# Side-chain swaps in an antibody Fv against a bacterial Rieske domain-containing protein

The antibody Fv covered a surface of a bacterial Rieske domain-containing protein made up of a short helix, neighbouring strands and glycine-containing loops. All structures and binding outcomes were computed, not measured.

Target sequence: MSAFVKAARVAELAPGTMKQVAIGPRRVLLANVGGQFFAVDDTCTHEDASLSRGVLRGEWVKCPLHGSRFNVRTGEVVEDPASETLATYPVRIEGDEVWIGTPS

Starting design: VH: EVQLVQSGAEVKKPGESLKISCKGSGYSFTSSLIGWVRQMPGKGLEWMGIISFSSSETRYSPSFQGQVTISADKSISTAYLQWSSLKASDTAMYYCARRGSDTNYFFNLAYWGQGTLVTVSS VL: QSVLTQPPSVSGAPGQRVTISCTGSSSNIGAGNIVHWYQQLPGTAPKLLIYGNNNRPSGVPDRFSGSKSGTSASLAITGLQSEDEADYYCQSADGSSSASVFGGGTKLTVL

The predicted pose of the binder on its target:
Amino acid sequence: MSAFVKAARVAELAPGTMKQVAIGPRRVLLANVGGQFFAVDDTCTHEDASLSRGVLRGEWVKCPLHGSRFNVRTGEVVEDPASETLATYPVRIEGDEVWIGTPS
Amino acid sequence: EVQLVQSGAEVKKPGESLKISCKGSGYSFTSSLIGWVRQMPGKGLEWMGIISFSSSETRYSPSFQGQVTISADKSISTAYLQWSSLKASDTAMYYCARRGSDTNYFFNLAYWGQGTLVTVSS
Amino acid sequence: QSVLTQPPSVSGAPGQRVTISCTGSSSNIGAGNIVHWYQQLPGTAPKLLIYGNNNRPSGVPDRFSGSKSGTSASLAITGLQSEDEADYYCQSADGSSSASVFGGGTKLTVL
Repeated sequence: MSAFVKAARVAELAPGTMKQVAIGPRRVLLANVGGQFFAVDDTCTHEDASLSRGVLRGEWVKCPLHGSRFNVRTGEVVEDPASETLATYPVRIEGDEVWIGTPS
Repeated sequence: EVQLVQSGAEVKKPGESLKISCKGSGYSFTSSLIGWVRQMPGKGLEWMGIISFSSSETRYSPSFQGQVTISADKSISTAYLQWSSLKASDTAMYYCARRGSDTNYFFNLAYWGQGTLVTVSS
Repeated sequence: QSVLTQPPSVSGAPGQRVTISCTGSSSNIGAGNIVHWYQQLPGTAPKLLIYGNNNRPSGVPDRFSGSKSGTSASLAITGLQSEDEADYYCQSADGSSSASVFGGGTKLTVL
């Protein structure tokens, strides 16, 4: 069972945008993909770069350092040099608040 | 069971003010997001705007910004749609609707009130 | 002029498949904006039929399905029944704002 914590308000993320949020010690990328919200680890699995400083296009985020791309829905690598998936986090919308679940 | 019960039909003259209501029950209303939808006679649905009960923040369609006021009273689980001066072109059915909970989608209007018919004629 | 364009009407015989299109642009549906669908039976409030492009709420039969491709979304109804006669609306975010917009609506007639 995931412990859900408030991460943002919906108004903080327009469609097609993303931001880094802190969930305890974790740095999480929260993305708004056309009115649907996803959360993944913010740290690129190739090298320690912040994915939220990269580019979000559709469901794909491109790492700013070496251009690895990940699917924010699944965490899967869609373009090298990264080879490891990102952890994903469940997201729930309560009213105008975005809540992210973490492993318990 | 989630229910949205709207106030009764209104017959008004141009220039009069009006405030119609939407009372929610059957779920935690304090974290709800309520939207208003206009349907002019014989026409389609028009999204007017939403209000968050937790923050009292409103958002309006550009077409309705400055034309109506959306508000809420948390203590009685009620949202409002208000005109300061009605026009004949305000004649329509007005629905309130609640966003679905427990999803990661925004704008999915899962629960609907029965509608309030507003007739504005001289 | 709605941002989301639907045919004004479609028709089909009982048992047939019909589709209802919802055409946007590269700035909304084509940019990845999700689409919801609503059914409005005569004289009633709208009802959420499909959300998040292709998900059915509890109680909606599996003969209703949604899809999205390019700048358009589509609602498909198979095994058409007389009680499916209604108006159908798509809904998506406005391309550049946090507001929402409905398509113009489609009247489905069952022959």

Binder residues carry H: (heavy chain) or L: (light chain), and target residues have no prefix. Numbering is sequential along each chain. Each trial was built on and compared with the current lead, initially the starting design.

## Trial 1: H:D102Y and L:S97R

H:D102 in CDR-H3 lay near the similarly charged E94, and L:S97 in CDR-L3 grazed P15. For this variant, the predicted strength of binding shrank. No reliable pose emerged to explain why, despite the removal of a likely repulsion.

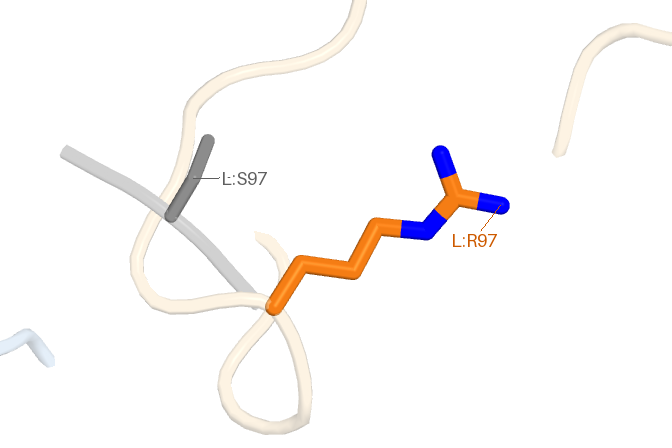
L:S97R is shown with the old side chain gray and the new one orange; target residues, blue in other close-ups, are too distant to appear. Here and below, any dashes link polar atoms that lie close in one sampled model; some don't hold up in repeat predictions, and the text doesn't count them.

## Trial 2: H:S52G and H:D102P

H:S52 in CDR-H2 touched and hydrogen-bonded to D96, while H:D102 sat near E94. The modelled interaction was weakened, and its geometry was uncertain. Glycine lacks the bonding hydroxyl and proline restricts the backbone, so either could have contributed.

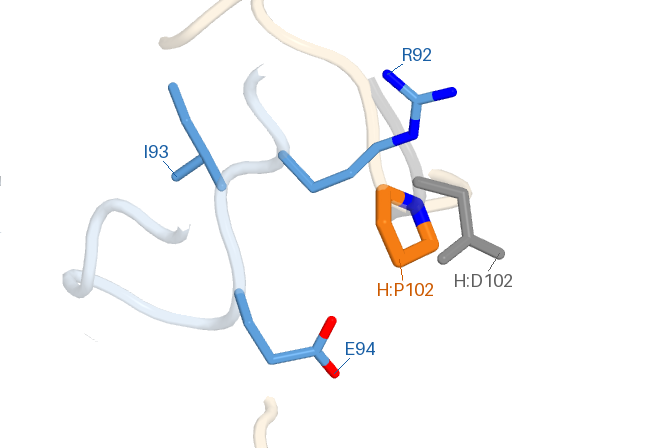
H:D102P is shown beside target residues R92, I93 and E94.

## Trial 3: H:S31A and H:S52G

H:S31 in CDR-H1 shared a backbone hydrogen bond with G95, and H:S52 bonded to D96. Following these swaps, the complex showed impaired predicted binding and no dependable pose. Alanine can keep a backbone bond, making the lost H:S52 hydroxyl the likelier, though unproven, cause.

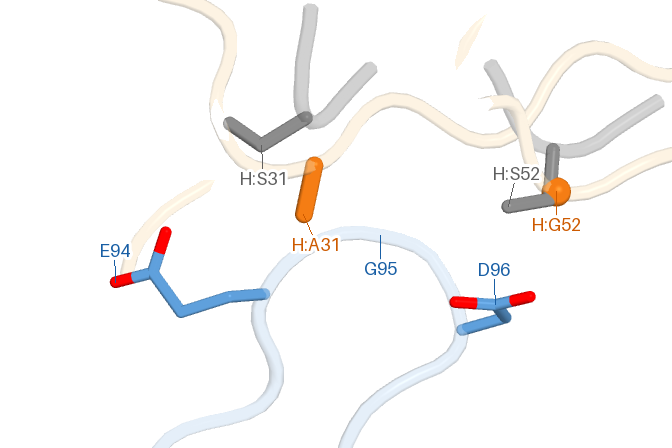
H:S31A and H:S52G appear with target residues E94, G95 and D96.

## Trial 4: H:L33Q and H:Y105H

H:L33 in CDR-H1 rested against G95 and D96, while H:Y105 in CDR-H3 lay against Q36 and hydrogen-bonded to it. In silico, affinity declined relative to the current lead. The new contacts were unresolved, but the more polar replacements may have packed less well.

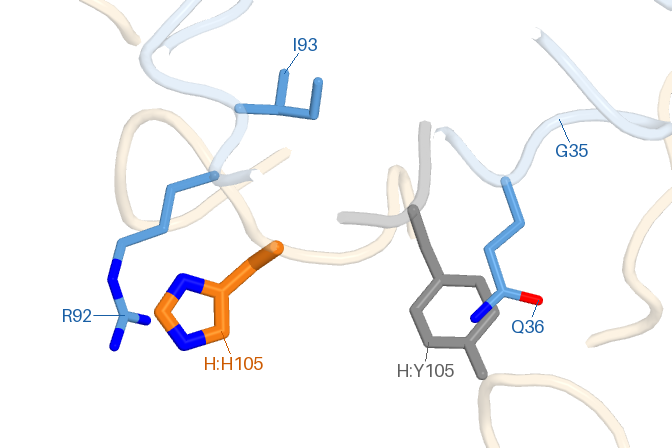
H:Y105H is overlaid on the earlier pose, near G35, Q36, R92 and I93.

## Trial 5: H:E57L and H:F106K

H:E57 in CDR-H2 sat near the acidic D96. H:F106 in CDR-H3 leaned on V10 and shared a backbone bond with G35. Predicted binding strength fell, and the binder could not be placed reliably. A charge beside the nonpolar V10 may have outweighed any relief of repulsion.

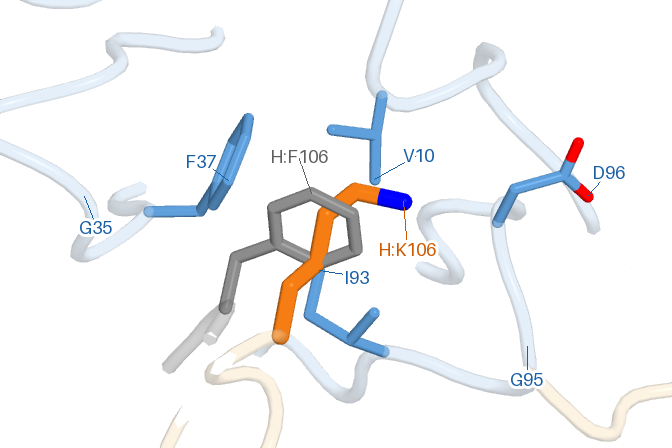
H:F106K is overlaid on the earlier pose, near V10, G35, F37 and I93.

## Trial 6: H:S52H and H:N104F

H:S52 bonded to D96. H:N104 in CDR-H3 touched Q36 and V91 and hydrogen-bonded to Q36 and the F37 backbone. The computed interaction was weakened, with no trustworthy pose. Phenylalanine cannot make asparagine's side-chain bonds, and either ring might have crowded its site.

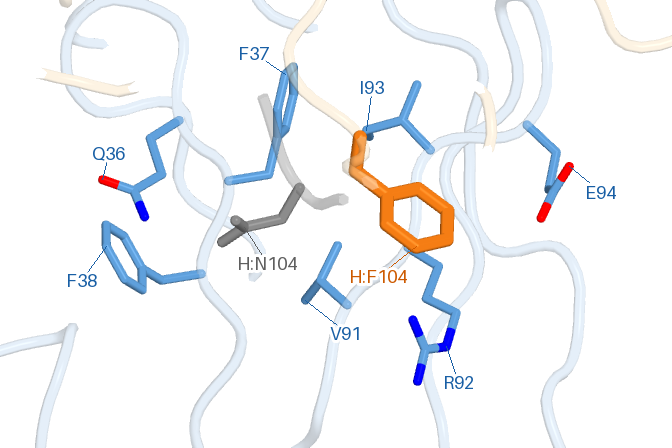
H:N104F is overlaid on the earlier pose, near Q36, F37, V91 and I93.

## Trial 7: H:Y105N and L:I34L

H:Y105 engaged Q36, while L:I34 in CDR-L1 lay along G34, G35 and Q36, sharing a backbone bond with G34. After these swaps, predicted binding was impaired and the pose was unclear. Losing the ring or moving the aliphatic branch plausibly loosened the fit around Q36.

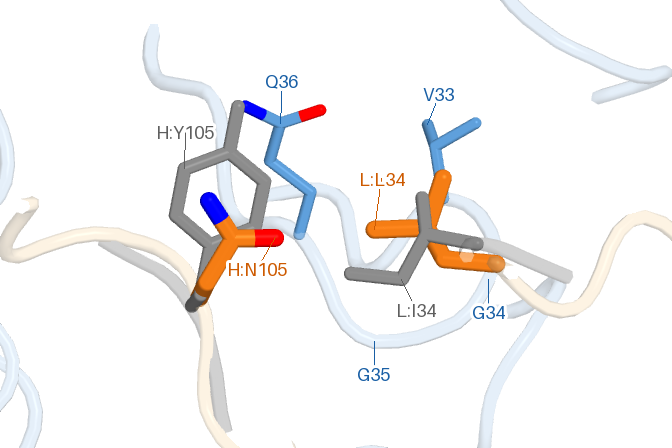
L:I34L and H:Y105N appear with target residues V33 to Q36.

## Trial 8: H:N104L and H:Y105W

Both original residues hydrogen-bonded to Q36, and H:N104 also bonded to the F37 backbone. Computed affinity dropped below that of the current lead, without a settled pose. Leucine lacks the amide and tryptophan the hydroxyl, which may have disrupted this polar network.

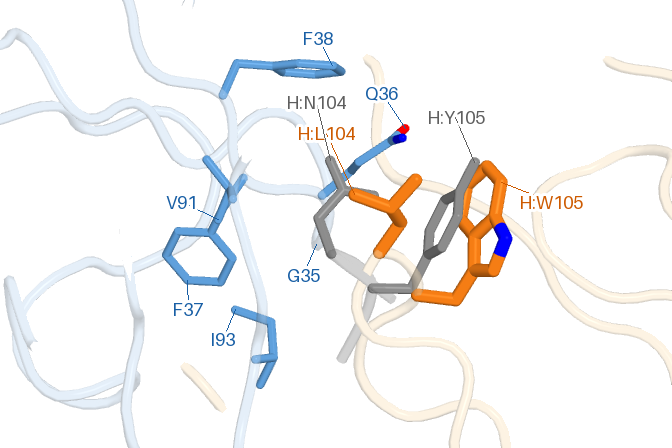
H:N104L and H:Y105W appear with Q36, F37, V91 and nearby target residues.

## Trial 9: H:F106R and L:I34S

H:F106 contacted V10, and L:I34 covered G34 to Q36. For this pair, the expected strength of binding shrank. No new contacts could be assigned, but both swaps made hydrophobic side chains polar, probably at a cost in packing.

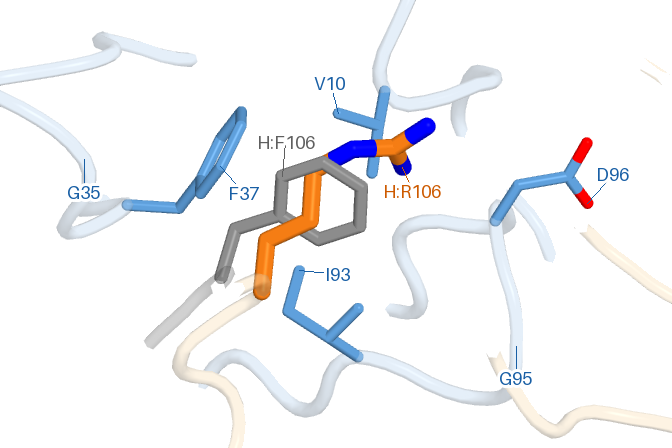
H:F106R is overlaid on the earlier pose, near V10, G35, F37 and I93.

## Trial 10: H:F106G and L:I34V

These swaps shortened the side chains lying against V10 and the G34 to Q36 stretch. The modelled interaction was weakened, and the arrangement remained doubtful. Trimming both may have left space unfilled.

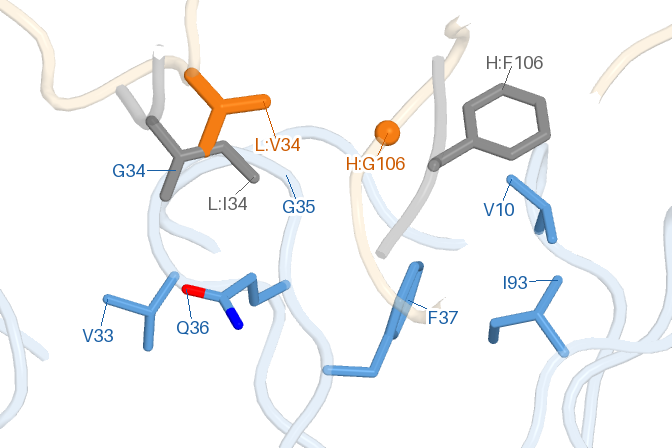
H:F106G and L:I34V appear with V10, G34, G35, Q36 and nearby target residues.

## Trial 11: H:R59I and H:Y105H

H:R59 in CDR-H2 rested on A11, and H:Y105 on Q36. Following the swaps, the complex showed poorer predicted binding and no firm pose. The result echoed trial 4, although neither trial isolated H:Y105H.

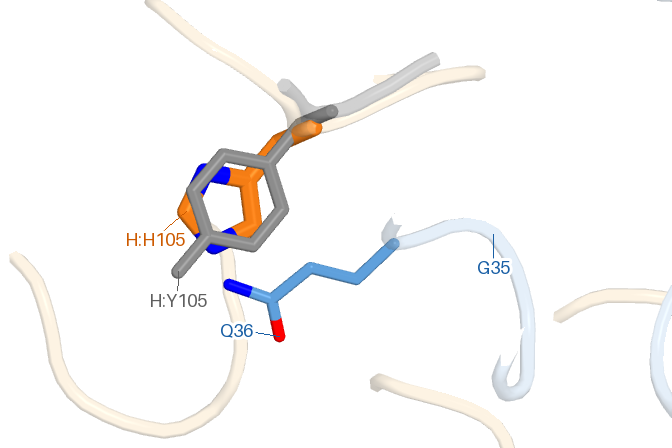
H:Y105H is shown beside target residues G35 and Q36.

## Trial 12: H:R99Y and H:F106G

H:R99 in CDR-H3 touched I93 and hydrogen-bonded to its backbone, while H:F106 met V10. In silico, affinity declined relative to the current lead. The geometry was unresolved, but altering both contacts may have unseated CDR-H3.

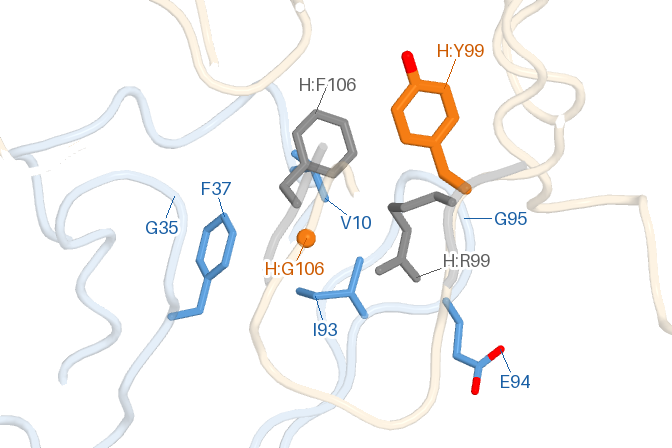
H:F106G and H:R99Y appear with V10, G35, I93 and nearby target residues.

## Trial 13: H:Y105Q and L:G32S

H:Y105 bonded to Q36, and L:G32 in CDR-L1 brushed V33 and G34. Predicted binding strength decreased, with no credible pose. Glutamine can hydrogen-bond but may not have replaced the ring's packing, and an effect of the serine could not be excluded.

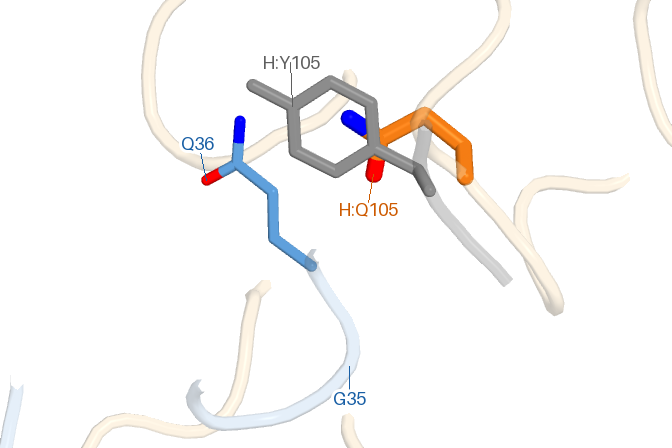
H:Y105Q is overlaid on the earlier pose, near G35 and Q36.

## Trial 14: H:F106G and L:A93W

H:F106 contacted V10 and G35, whereas L:A93 in CDR-L3 made no consistent target contact. In this variant, the modelled interaction was strengthened, and both swaps were carried forward into the current lead.

L:W93 lay against A14 and P15, and H:G106 kept the backbone bond to G35. The pose shifted: the H:S31 backbone bond moved from G95 to D96, and H:N104 gained packing against F37 and I93. H:L33 left G95, and H:S55 lost its bond to D96.

Tryptophan's broad ring suits an alanine-proline surface, and glycine may have made room for the shift. H:F106G had fared worse with other partners, suggesting that the pairing mattered, but neither swap was tested alone.

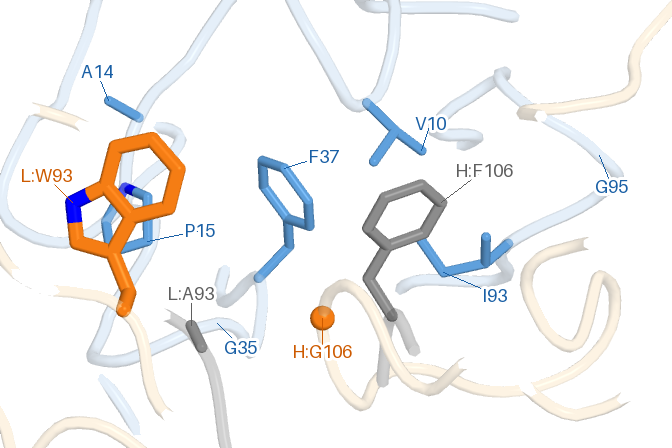
H:F106G and L:A93W appear with V10, A14, P15, G35 and nearby target residues.

## Trial 15: H:S31Y and H:S101M

In the current lead, H:S31 shared a backbone bond with D96, as did H:S101 of CDR-H3 with G95. Following these swaps, predicted binding was impaired.

H:Y31 kept its bond and reached E97, but H:M101 lost the G95 bond and only skimmed I93. H:R99 and H:T103 gained hydrogen bonds to the I93 backbone, and H:N104 bonded to Q36 while losing its packing against F37 and I93. The bulkier methionine may have displaced CDR-H3 at a cost that the new bonds did not repay.

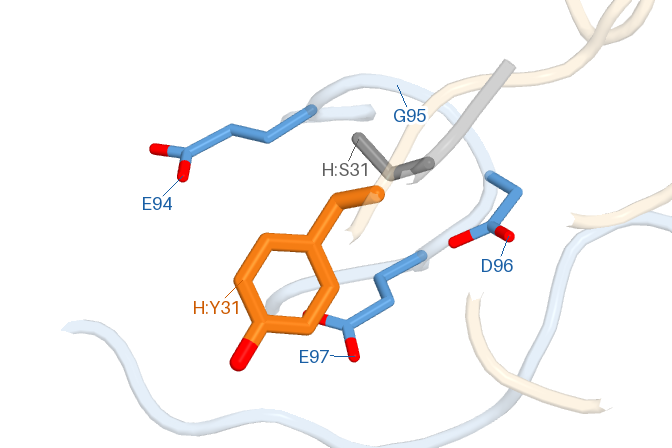
H:S31Y is shown beside target residues E94 to E97.

## Trial 16: H:S55D and L:N33Y

H:S55 in CDR-H2 now rested against R9, and L:N33 in CDR-L1 against G34. Computed affinity fell far below that of the current lead, and no reliable pose remained. A large ring may have fitted poorly against the glycine loop, but the swaps' effects could not be separated.

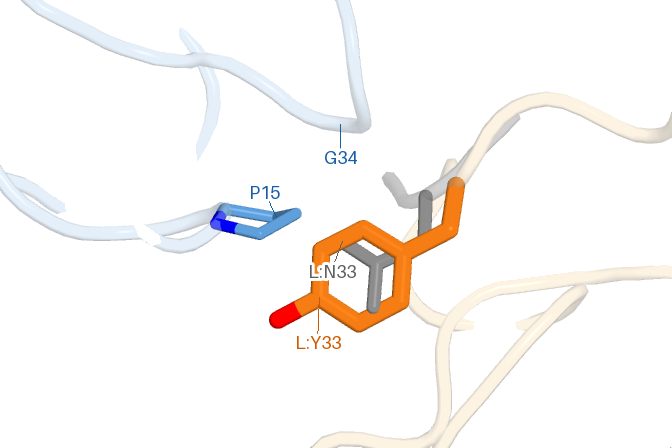
L:N33Y is shown beside target residues P15 and G34.

## Trial 17: H:S55D and H:E57Y

H:S55 touched R9, with which H:E57 formed a salt bridge in the shifted pose. For this variant, the predicted strength of binding grew greatly, and it became the current lead.

H:D55 took over the salt bridge, while H:Y57 spread across R9, A11 and E12. H:F107 gained contact with A11, and H:S52 lost its hydrogen bond to D96. The pair probably preserved the charge match while adding aromatic packing along the helix. Since H:S55D was tolerated here, trial 16 more likely suffered from L:N33Y, or from placing H:D55 beside the acidic H:E57.

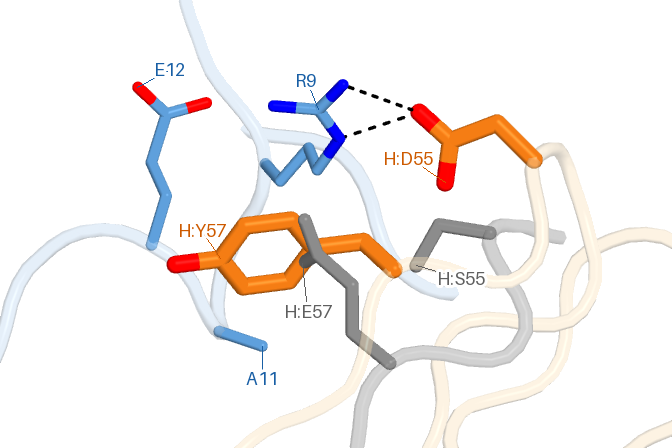
H:E57Y and H:S55D appear with target residues R9, A11 and E12.

## The design with H:S55D, H:E57Y, H:F106G and L:A93W

The trial 17 variant ranked best overall, with a confidently modelled interface and far better predicted binding than the start.

Final design: VH: EVQLVQSGAEVKKPGESLKISCKGSGYSFTSSLIGWVRQMPGKGLEWMGIISFSDSYTRYSPSFQGQVTISADKSISTAYLQWSSLKASDTAMYYCARRGSDTNYGFNLAYWGQGTLVTVSS VL: QSVLTQPPSVSGAPGQRVTISCTGSSSNIGAGNIVHWYQQLPGTAPKLLIYGNNNRPSGVPDRFSGSKSGTSASLAITGLQSEDEADYYCQSWDGSSSASVFGGGTKLTVL

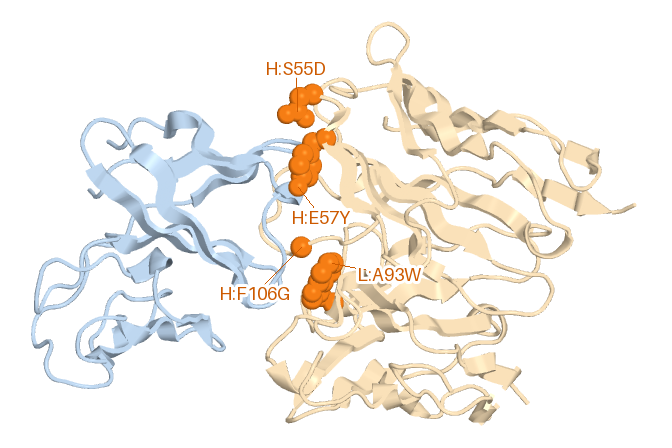
The whole final complex is shown with the target pale blue, the binder pale orange and side chains that differ from the start as orange spheres.

The predictions favored aromatic side chains over the helix and adjoining loop: tyrosine at H:57 across R9, A11 and E12, paired with aspartate at H:55 for R9, and tryptophan at L:93 on A14 and P15, paired with glycine at H:106. Around G34 to F37, they favored keeping the amide of H:N104, the ring of H:Y105, the branched L:I34 and the compact L:N33. D96 was held by hydrogen bonds from the H:S31 and H:F53 backbones and the small, polar H:S54, while the hydrophobic H:L33, H:I50 and H:F107 covered A11.

Because all swaps came in pairs, the cautions remain tentative. The predictions disfavored hydrophobic replacements for H:N104, replacing H:Y105 or L:I34, positive charge at H:106, glycine or histidine at H:52, and added bulk at L:33 or H:101.